Designing a minibinder against S-adenosylmethionine decarboxylase proenzyme

The binder covers a face of β-strands on the S-adenosylmethionine decarboxylase proenzyme from Actinomycetes, where hydrophobic side chains lie among histidines and charged residues. It is a 78-residue minibinder that meets this surface with two helices and the loop between them.

Target sequence: MTSYDFSGVHVMADVYEIDRDAVDDEALIISGLTRGINRSGATLCGTQVKRFSPSGLTALFLLSESHVSVHTYPEQNSLFFDAFTCGSTCDPVLIVEELLAALGPCKHRMKVVNRGVEEARHAVNLALALR

Starting binder sequence: MRPLTPEEEDDLRFYLMAMAHFANAIAMLVEDPDPDSPEVRGVLEQKLADLEAVVDVTEEEFGPELVARYRAFLERVR

The two are predicted to dock like this:
């Protein structure tokens, strides 16, 4: 008998003091995240990118059992990253490591939160009710 | 109410930034041309859970004093 691990690992990172050219470089960021996703063993199902004027982006990477997102703030030399994986076979820390390597010198603060699946469904119902 | 330590202020800022980031991602997902697709709905459920988890951590760390601490923080960033 095999049981699910309904807990997941949510890695969140505030990355700051990033070189302006790096944080403003969409191709650099997307390629670093894609390498990290590939190394993590996840399967990429789709991406959504919204670009802001004069600069900055939000990117969502839809993965088969997980998700990755990033929001950049080039005017503040910073970005916010998060990755959630359900189960034990995909390591979201590899994704943030590849992003940090692509950005070069920077500082970060990372938080790791363990979560359960039941909380996800409650939050969805509440958000829909509030619309 | 005691003032927040620098570390506690950093944690609060972090969680507030996380909430804003997740809310922005949720807005993008709601605006998707095919919002009922299993992929979009799956990530929407995940981002809503992300928001709830950060709210839970924020309440656990800052507890019933959260309002007073939040006001003190906002006064410093004015």
């Amino acid at each position: 008998m095999t049981s699910y691990d309904f807990s997941g690992v949510h890695v969140m990172a505030d990355v700051y003091e990033i070189d302006r050219d790096a944080v403003d470089d969409e191709a650099l960021i997307i390629s670093g995240l894609t390498r990290g996703i590939n190394r993590s063993g996840a399967t990429l199902c789709g991406t959504q990118v919204k670009r802001f004027s004069p600069s900055g982006l939000t990117a969502l990477f839809l993965l088969s059992e997980s998700h990755v997102s990033v929001h950049t703030y080039p005017e503040q030399n910073s970005l916010f990253f998060d990755a959630f994986t359900c189960g034990s076979t995909c390591d979201p820390v590899l994704i943030v490591e590849e992003l940090l390597a692509a950005l070069g010198p920077c500082k970060h603060r990372m938080k790791v939160v363990n979560r359960g699946v039941e909380e996800a469904r409650h939050a969805v119902n509440l958000a829909l009710a509030l619309r | 109410m005691r003032p927040l330590t620098p570390e506690e202020e950093d944690d609060l800022r972090f969680y507030l930034m996380a909430m804003a980031h997740f809310a922005n991602a949720i807005a993008m997902l709601v605006e998707d041309p095919d919002p009922d697709s299993p992929e979009v709905r799956g990530v929407l459920e995940q981002k809503l859970a992300d928001l709830e988890a950060v709210v839970d951590v924020t309440e656990e760390e800052f507890g019933p004093e959260l309002v007073a601490r939040y006001r003190a923080f906002l006064e410093r960033v004015r």

All structures and binding effects described here are computed, and none has been checked by experiment. Each step mutates the baseline, meaning the best design so far, and is compared with it.

1. Problem: What does E7D, near the start of the binder's first helix, do to the complex? Solution: It is predicted to be harmless but brings no gain, so the baseline stays. The glutamate only grazes target R109, and the shorter aspartate keeps the charge without any lasting contact. So marginal an interaction probably contributes little.

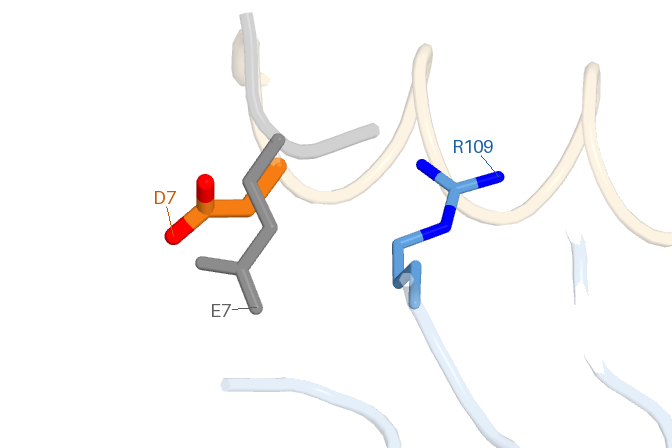
E7D beside target R109, with the old side chain in gray, the new one in orange and target residues in blue. In every panel, a dashed line is a polar contact in that particular model; the text counts only contacts that most of the models share.

2. Problem: How does the binder fare with A18P/M28N, both in the first helix? Solution: The pair is predicted to destabilize the complex and is dropped. In the baseline, binder A18 rests against target F80, and binder M28 spreads over target Q48, V49, K50, T58 and L60. The variant cannot be placed reliably. Proline may strain the helix and asparagine gives up a hydrophobic surface, but their effects cannot be separated.

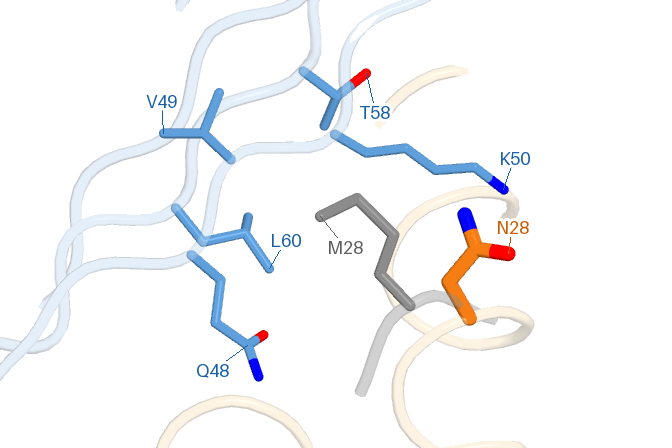
M28N laid onto the earlier design's pose, with target Q48, V49, K50, T58 and L60.

3. Problem: What follows from F22P/E45N, one mutation in each helix? Solution: The calculation disfavors the pair, and the baseline stands. Binder F22 lies against target H10, M12 and D82, whereas binder E45 has no persistent partner. No dependable binding arrangement emerges for the variant. Trading an interface ring for a mid-helix proline is the likelier cause, though neither mutation is tested alone.

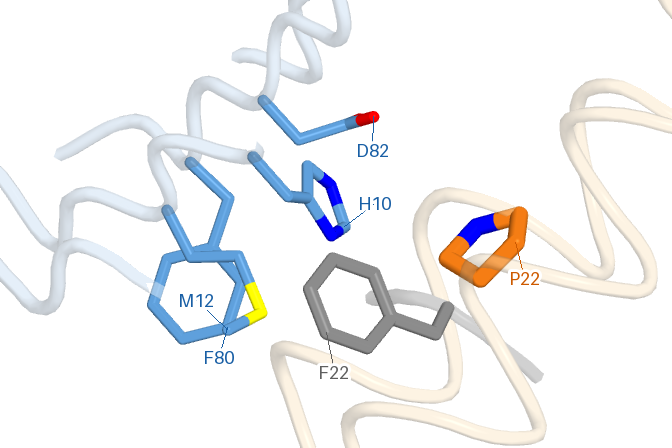
F22P with target H10, M12, F80 and D82.

4. Problem: Can the first helix take a small polar residue, as in F14N? Solution: This mutation is predicted to be harmful and is not kept. Binder F14 contacts target M12, A13, D14, F80, R109 and K111, and with asparagine the binder's position becomes uncertain. A short amide probably cannot replace a ring that covers both hydrophobic residues and the carbon stems of charged ones.

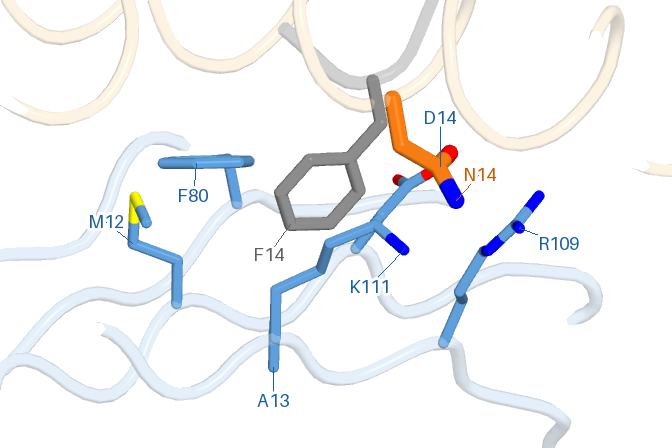
F14N laid onto the earlier design's pose, with target M12, D14, F80, R109 and K111.

5. Problem: What about a larger aromatic at the same position, F14W? Solution: Tryptophan is computed to be unfavorable, so phenylalanine remains. The model again finds no trustworthy placement to replace the fit against target M12, F80 and their neighbors. Together with asparagine, this suggests that the site needs a particular size and shape as well as hydrophobicity.

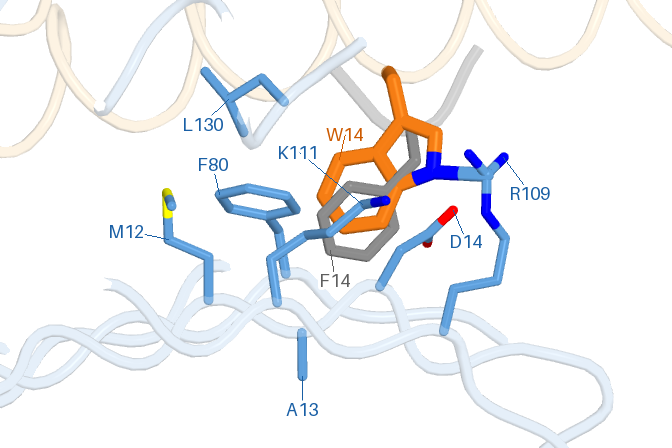
F14W with target M12, D14, F80, R109, K111 and L130.

6. Problem: What is the effect of F22Y/E45K, which adds a hydroxyl in the first helix and reverses a charge in the second? Solution: The pair is predicted to be tolerated, with no advantage, and is left behind. Binder Y22 keeps the ring contacts with target H10, M12 and D82 and adds a hydrogen bond to H10. Binder K45 reaches target F6, which the glutamate does not, while binder M28 loses target L60. These gains and losses may cancel.

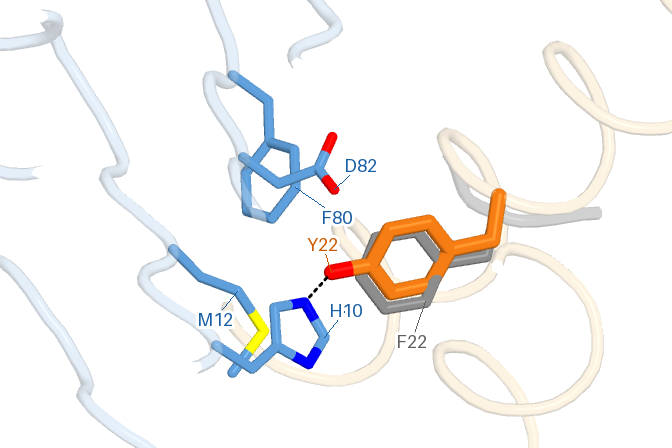
F22Y with target H10, M12, F80 and D82.

7. Problem: How does M28L, late in the first helix, affect the complex? Solution: It is predicted to stabilize the complex greatly and becomes the baseline. Leucine retains methionine's contacts with target Q48, K50 and T58 but leaves V49 and L60, and the binder shifts. Binder R13 gains a salt bridge to target D14, binder F14 reaches target L130, and binder Y15 hydrogen-bonds to the L130 backbone. Some contacts go, including the salt bridge from binder D11 to target K111. The shorter, branched side chain may let the whole helix settle better, so that the benefit arises far from the mutation.

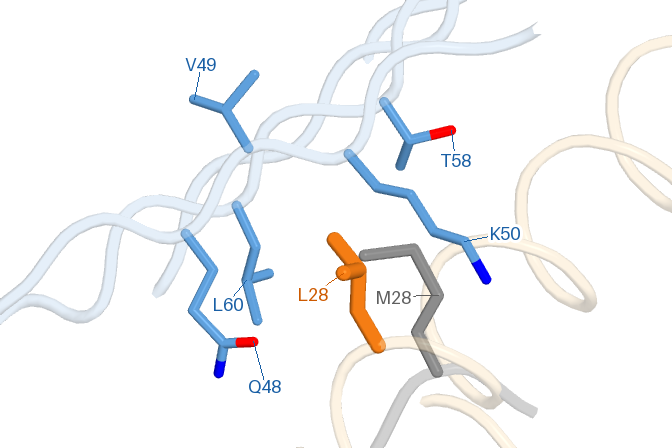
M28L with target Q48, V49, K50, T58 and L60.

8. Problem: What happens when E39Q removes a charge early in the second helix? Solution: The calculation disfavors it, and the baseline is unchanged. The glutamate has no regular partner, while the glutamine forms a hydrogen bond to the backbone of target L63. The contacts do not explain this result, and a new hydrogen bond is evidently no guarantee of improvement.

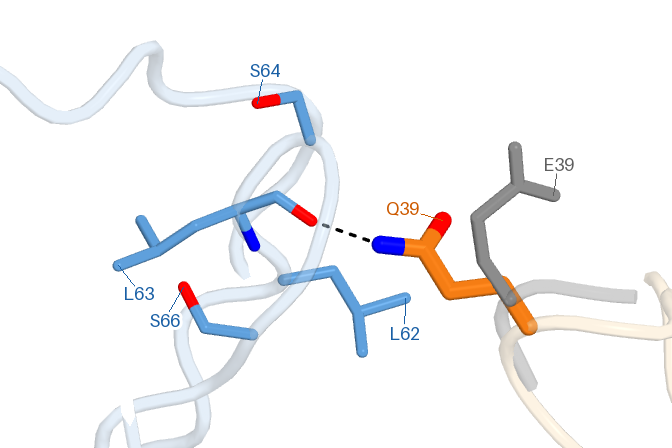
E39Q with target L62, L63, S64 and S66.

9. Problem: What comes of A20P, in the middle of the first helix? Solution: It is predicted to be advantageous and joins M28L in the baseline. Alanine only brushes target Y73, whereas proline sits against it. The backbone of binder M17 gains a hydrogen bond to Y73, binder H21 gains one to the target H71 backbone, and binder R13 meets target Y16. A salt bridge from binder E31 to target K50 is lost. Proline usually disturbs helices, but its ring pairs well with aromatics, and a small bend here may suit the surface.

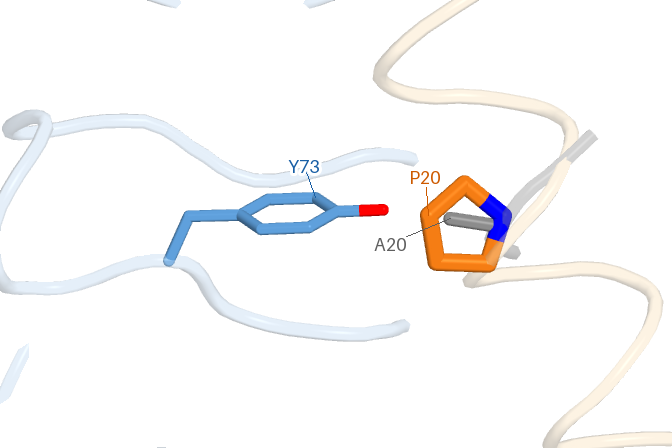
A20P with target Y73.

10. Problem: How does the second helix respond to K47Q? Solution: The mutation is predicted to be severely damaging and is discarded. Glutamine preserves lysine's hydrogen bond and contact with target H67, but cannot make its salt bridge to target D82. The binder shifts, and its F14 and Y15 lose target L130. That salt bridge seems to hold the arrangement in place, outweighing any repulsion between the lysine and nearby target R115.

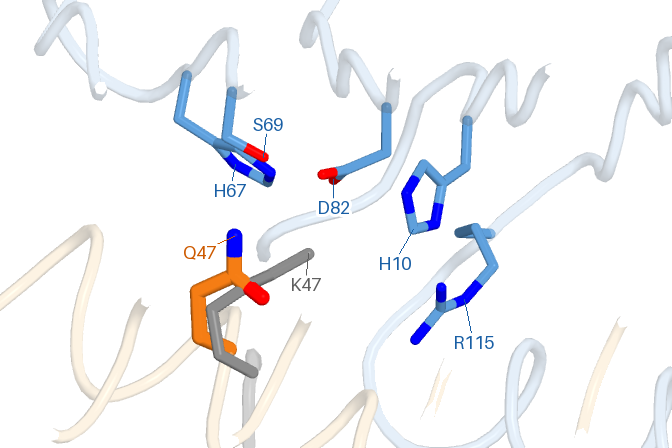
K47Q with target H10, H67, S69, D82 and R115.

11. Problem: What results from F14E/L28H, two polar substitutions in the first helix? Solution: The pair is predicted to destabilize the complex strongly, so the baseline holds. Binder F14 normally covers a patch including target M12, F80 and L130, and binder L28 meets target Q48, K50 and T58. The variant has no credible placement. Glutamate would bring a charge near target D14 and histidine would replace a compact hydrophobe, and either could contribute.

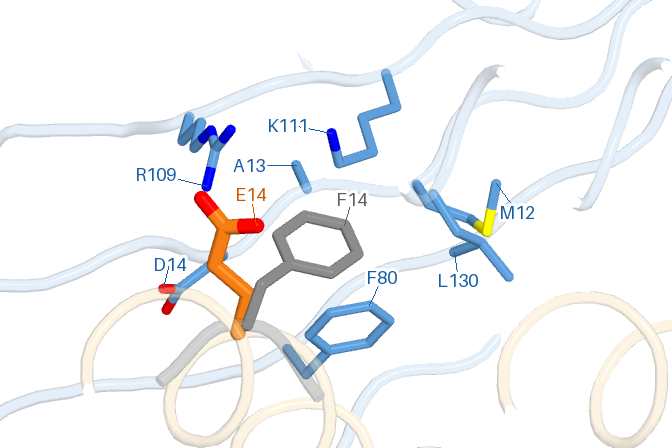
F14E laid onto the earlier design's pose, with target M12, D14, F80, R109, K111 and L130.

12. Problem: What does E39Q/D50N achieve by turning two acids of the second helix into amides? Solution: The pair is computed to be favorable, and both mutations enter the baseline. Binder Q39, unlike the glutamate, touches target L62 and hydrogen-bonds to the L63 backbone. Binder D50 has a salt bridge to target R115 but lies close to the like-charged target D82. Asparagine holds R115 through a hydrogen bond and also contacts target L126, while binder K47 switches its hydrogen bond from target H67 to S69. Relief of repulsion is a plausible reason, since E39Q alone is disfavored on an earlier baseline, but D50N is never tested by itself.

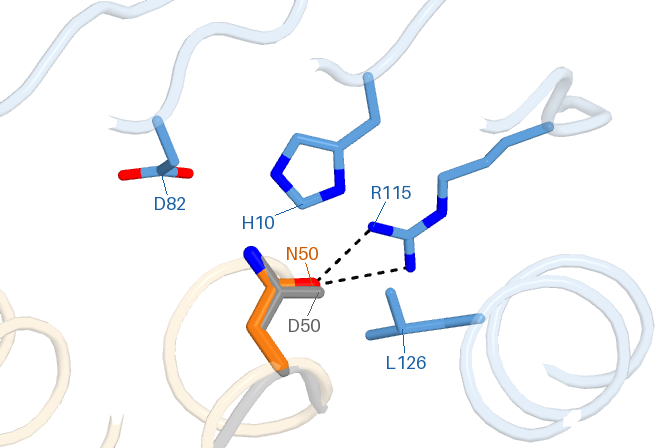
D50N with target H10, D82, R115 and L126.

13. Problem: Where does L29I/E61W, with one mutation in each helix, leave the design? Solution: It is predicted to be very harmful and is set aside. Binder L29 leans on target L60, and binder E61 only skims target R131. The model cannot settle on a position for the variant. Isoleucine's branching near the backbone or tryptophan's bulk could upset the fit, but the cause is unresolved.

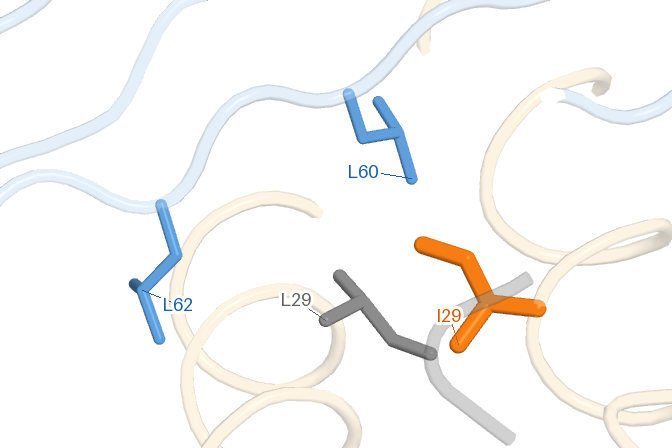
L29I with target L60 and L62.

14. Problem: Does D32Q, in the loop between the helices, make a difference? Solution: It is computed to be about neutral and is not adopted. Glutamine hydrogen-bonds to target Q48 just as aspartate does, which suggests that the charge is dispensable. Elsewhere, binder K47 regains its hydrogen bond to target H67, while the backbones of binder H21 and L28 lose theirs to target Y73 and Q48.

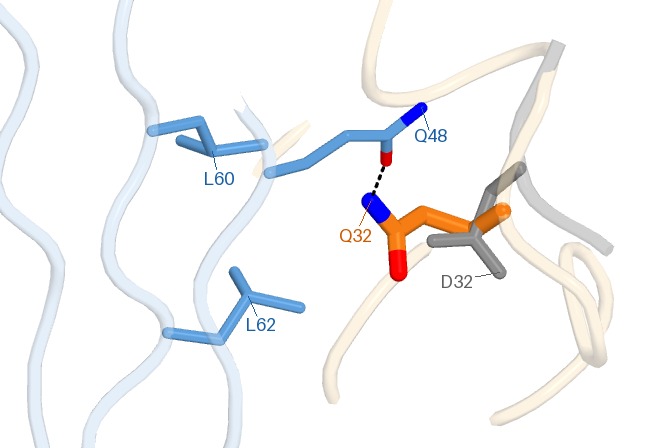
D32Q with target Q48, L60 and L62.

15. Problem: What is the consequence of H21V, at the center of the first helix? Solution: The calculation strongly disfavors it, and histidine stays. Binder H21 hydrogen-bonds to target S69 and D82 and to the backbones of H71 and F80, while also nestling against V70 and F81. With valine, no reliable complex is modeled. Valine has neither the flat ring nor the polar atoms that this site appears to need.

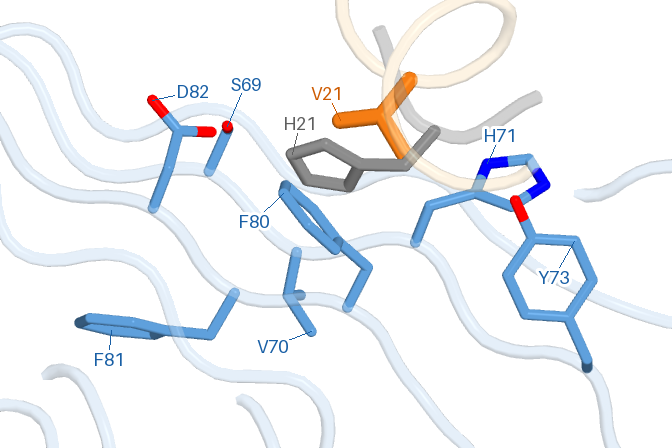
H21V with target S69, V70, H71, Y73, F80, F81 and D82.

16. Problem: How does an aliphatic side chain compare with the ring in F22L? Solution: Leucine is predicted to be damaging and is not carried forward. Binder F22 contacts target M12, F80 and D82, whereas leucine makes only a glancing contact with D82. Binder D10 also loses its packing against target R109. Since the variant containing tyrosine is tolerated, an aromatic ring's reach and flat face probably matter here.

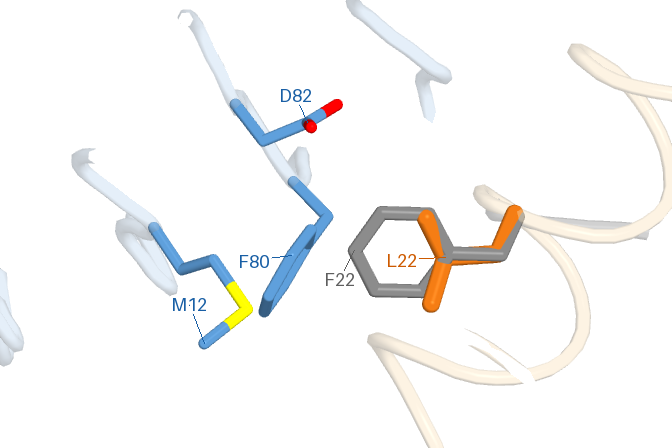
F22L with target M12, F80 and D82.

17. Problem: What does the larger hydrophobe of A18L do in the first helix? Solution: It is computed to be highly unfavorable, so alanine is retained. Leucine adds target M12 and L130 to alanine's contact with F80, and some other contacts appear. However, binder D10 and R13 lose their packing against target R109 and Y16, and the binder M17 backbone loses its hydrogen bond to target Y73. The extra bulk may wedge the helix out of its preferred position.

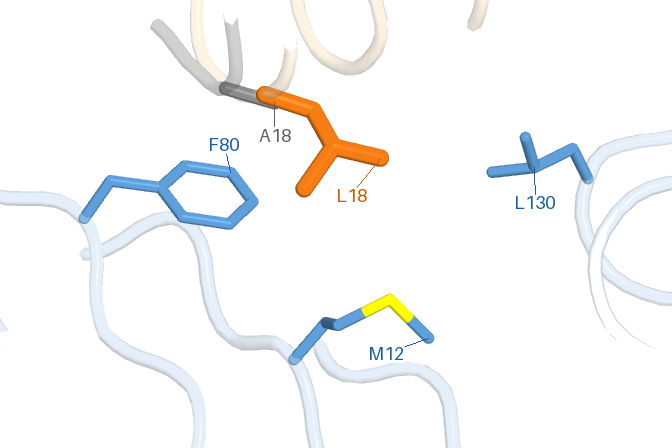
A18L with target M12, F80 and L130.

The best design overall is the baseline from step 12, carrying A20P/M28L/E39Q/D50N. Its interface is modeled with confidence, and it is predicted to be far more favorable than the starting design.

Final binder sequence: MRPLTPEEEDDLRFYLMAMPHFANAIALLVEDPDPDSPQVRGVLEQKLANLEAVVDVTEEEFGPELVARYRAFLERVR

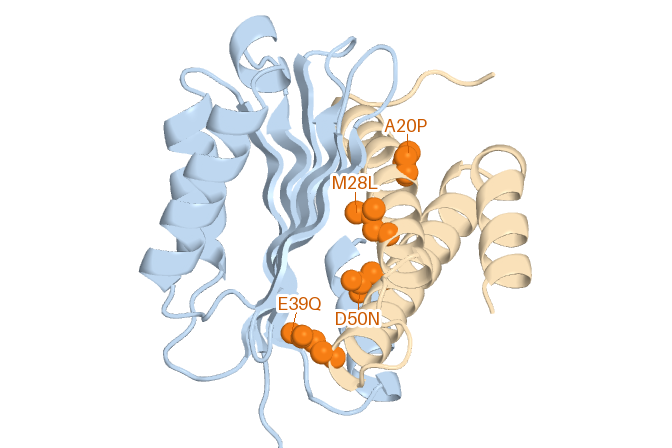
The final complex, with the target in pale blue, the binder in pale orange and side chains that differ from the start as orange spheres.

What does this target want from a binder? The predictions favor a closely fitted first helix. Binder position 14 suits phenylalanine against target M12, F80 and L130, position 18 a small alanine over target F80, and position 22 an aromatic ring beside target M12 and D82. Binder H21 supplies the central hydrogen bonds, proline at position 20 fits against target Y73, and leucine at position 28 suits the patch around target Q48, K50 and T58.

On the second helix, the predictions favor lysine at position 47 to pair with target D82. They also favor amides at positions 39 and 50, though only the combination has support. Binder positions 7 and 32 accept the conservative changes tried. The changes to avoid are a polar or larger residue at 14, added bulk at 18, loss of the ring at 21 or 22, and loss of the charge at 47. Extra contacts at a mutated residue are not enough, and each should be weighed against what happens to the rest of the modeled interface.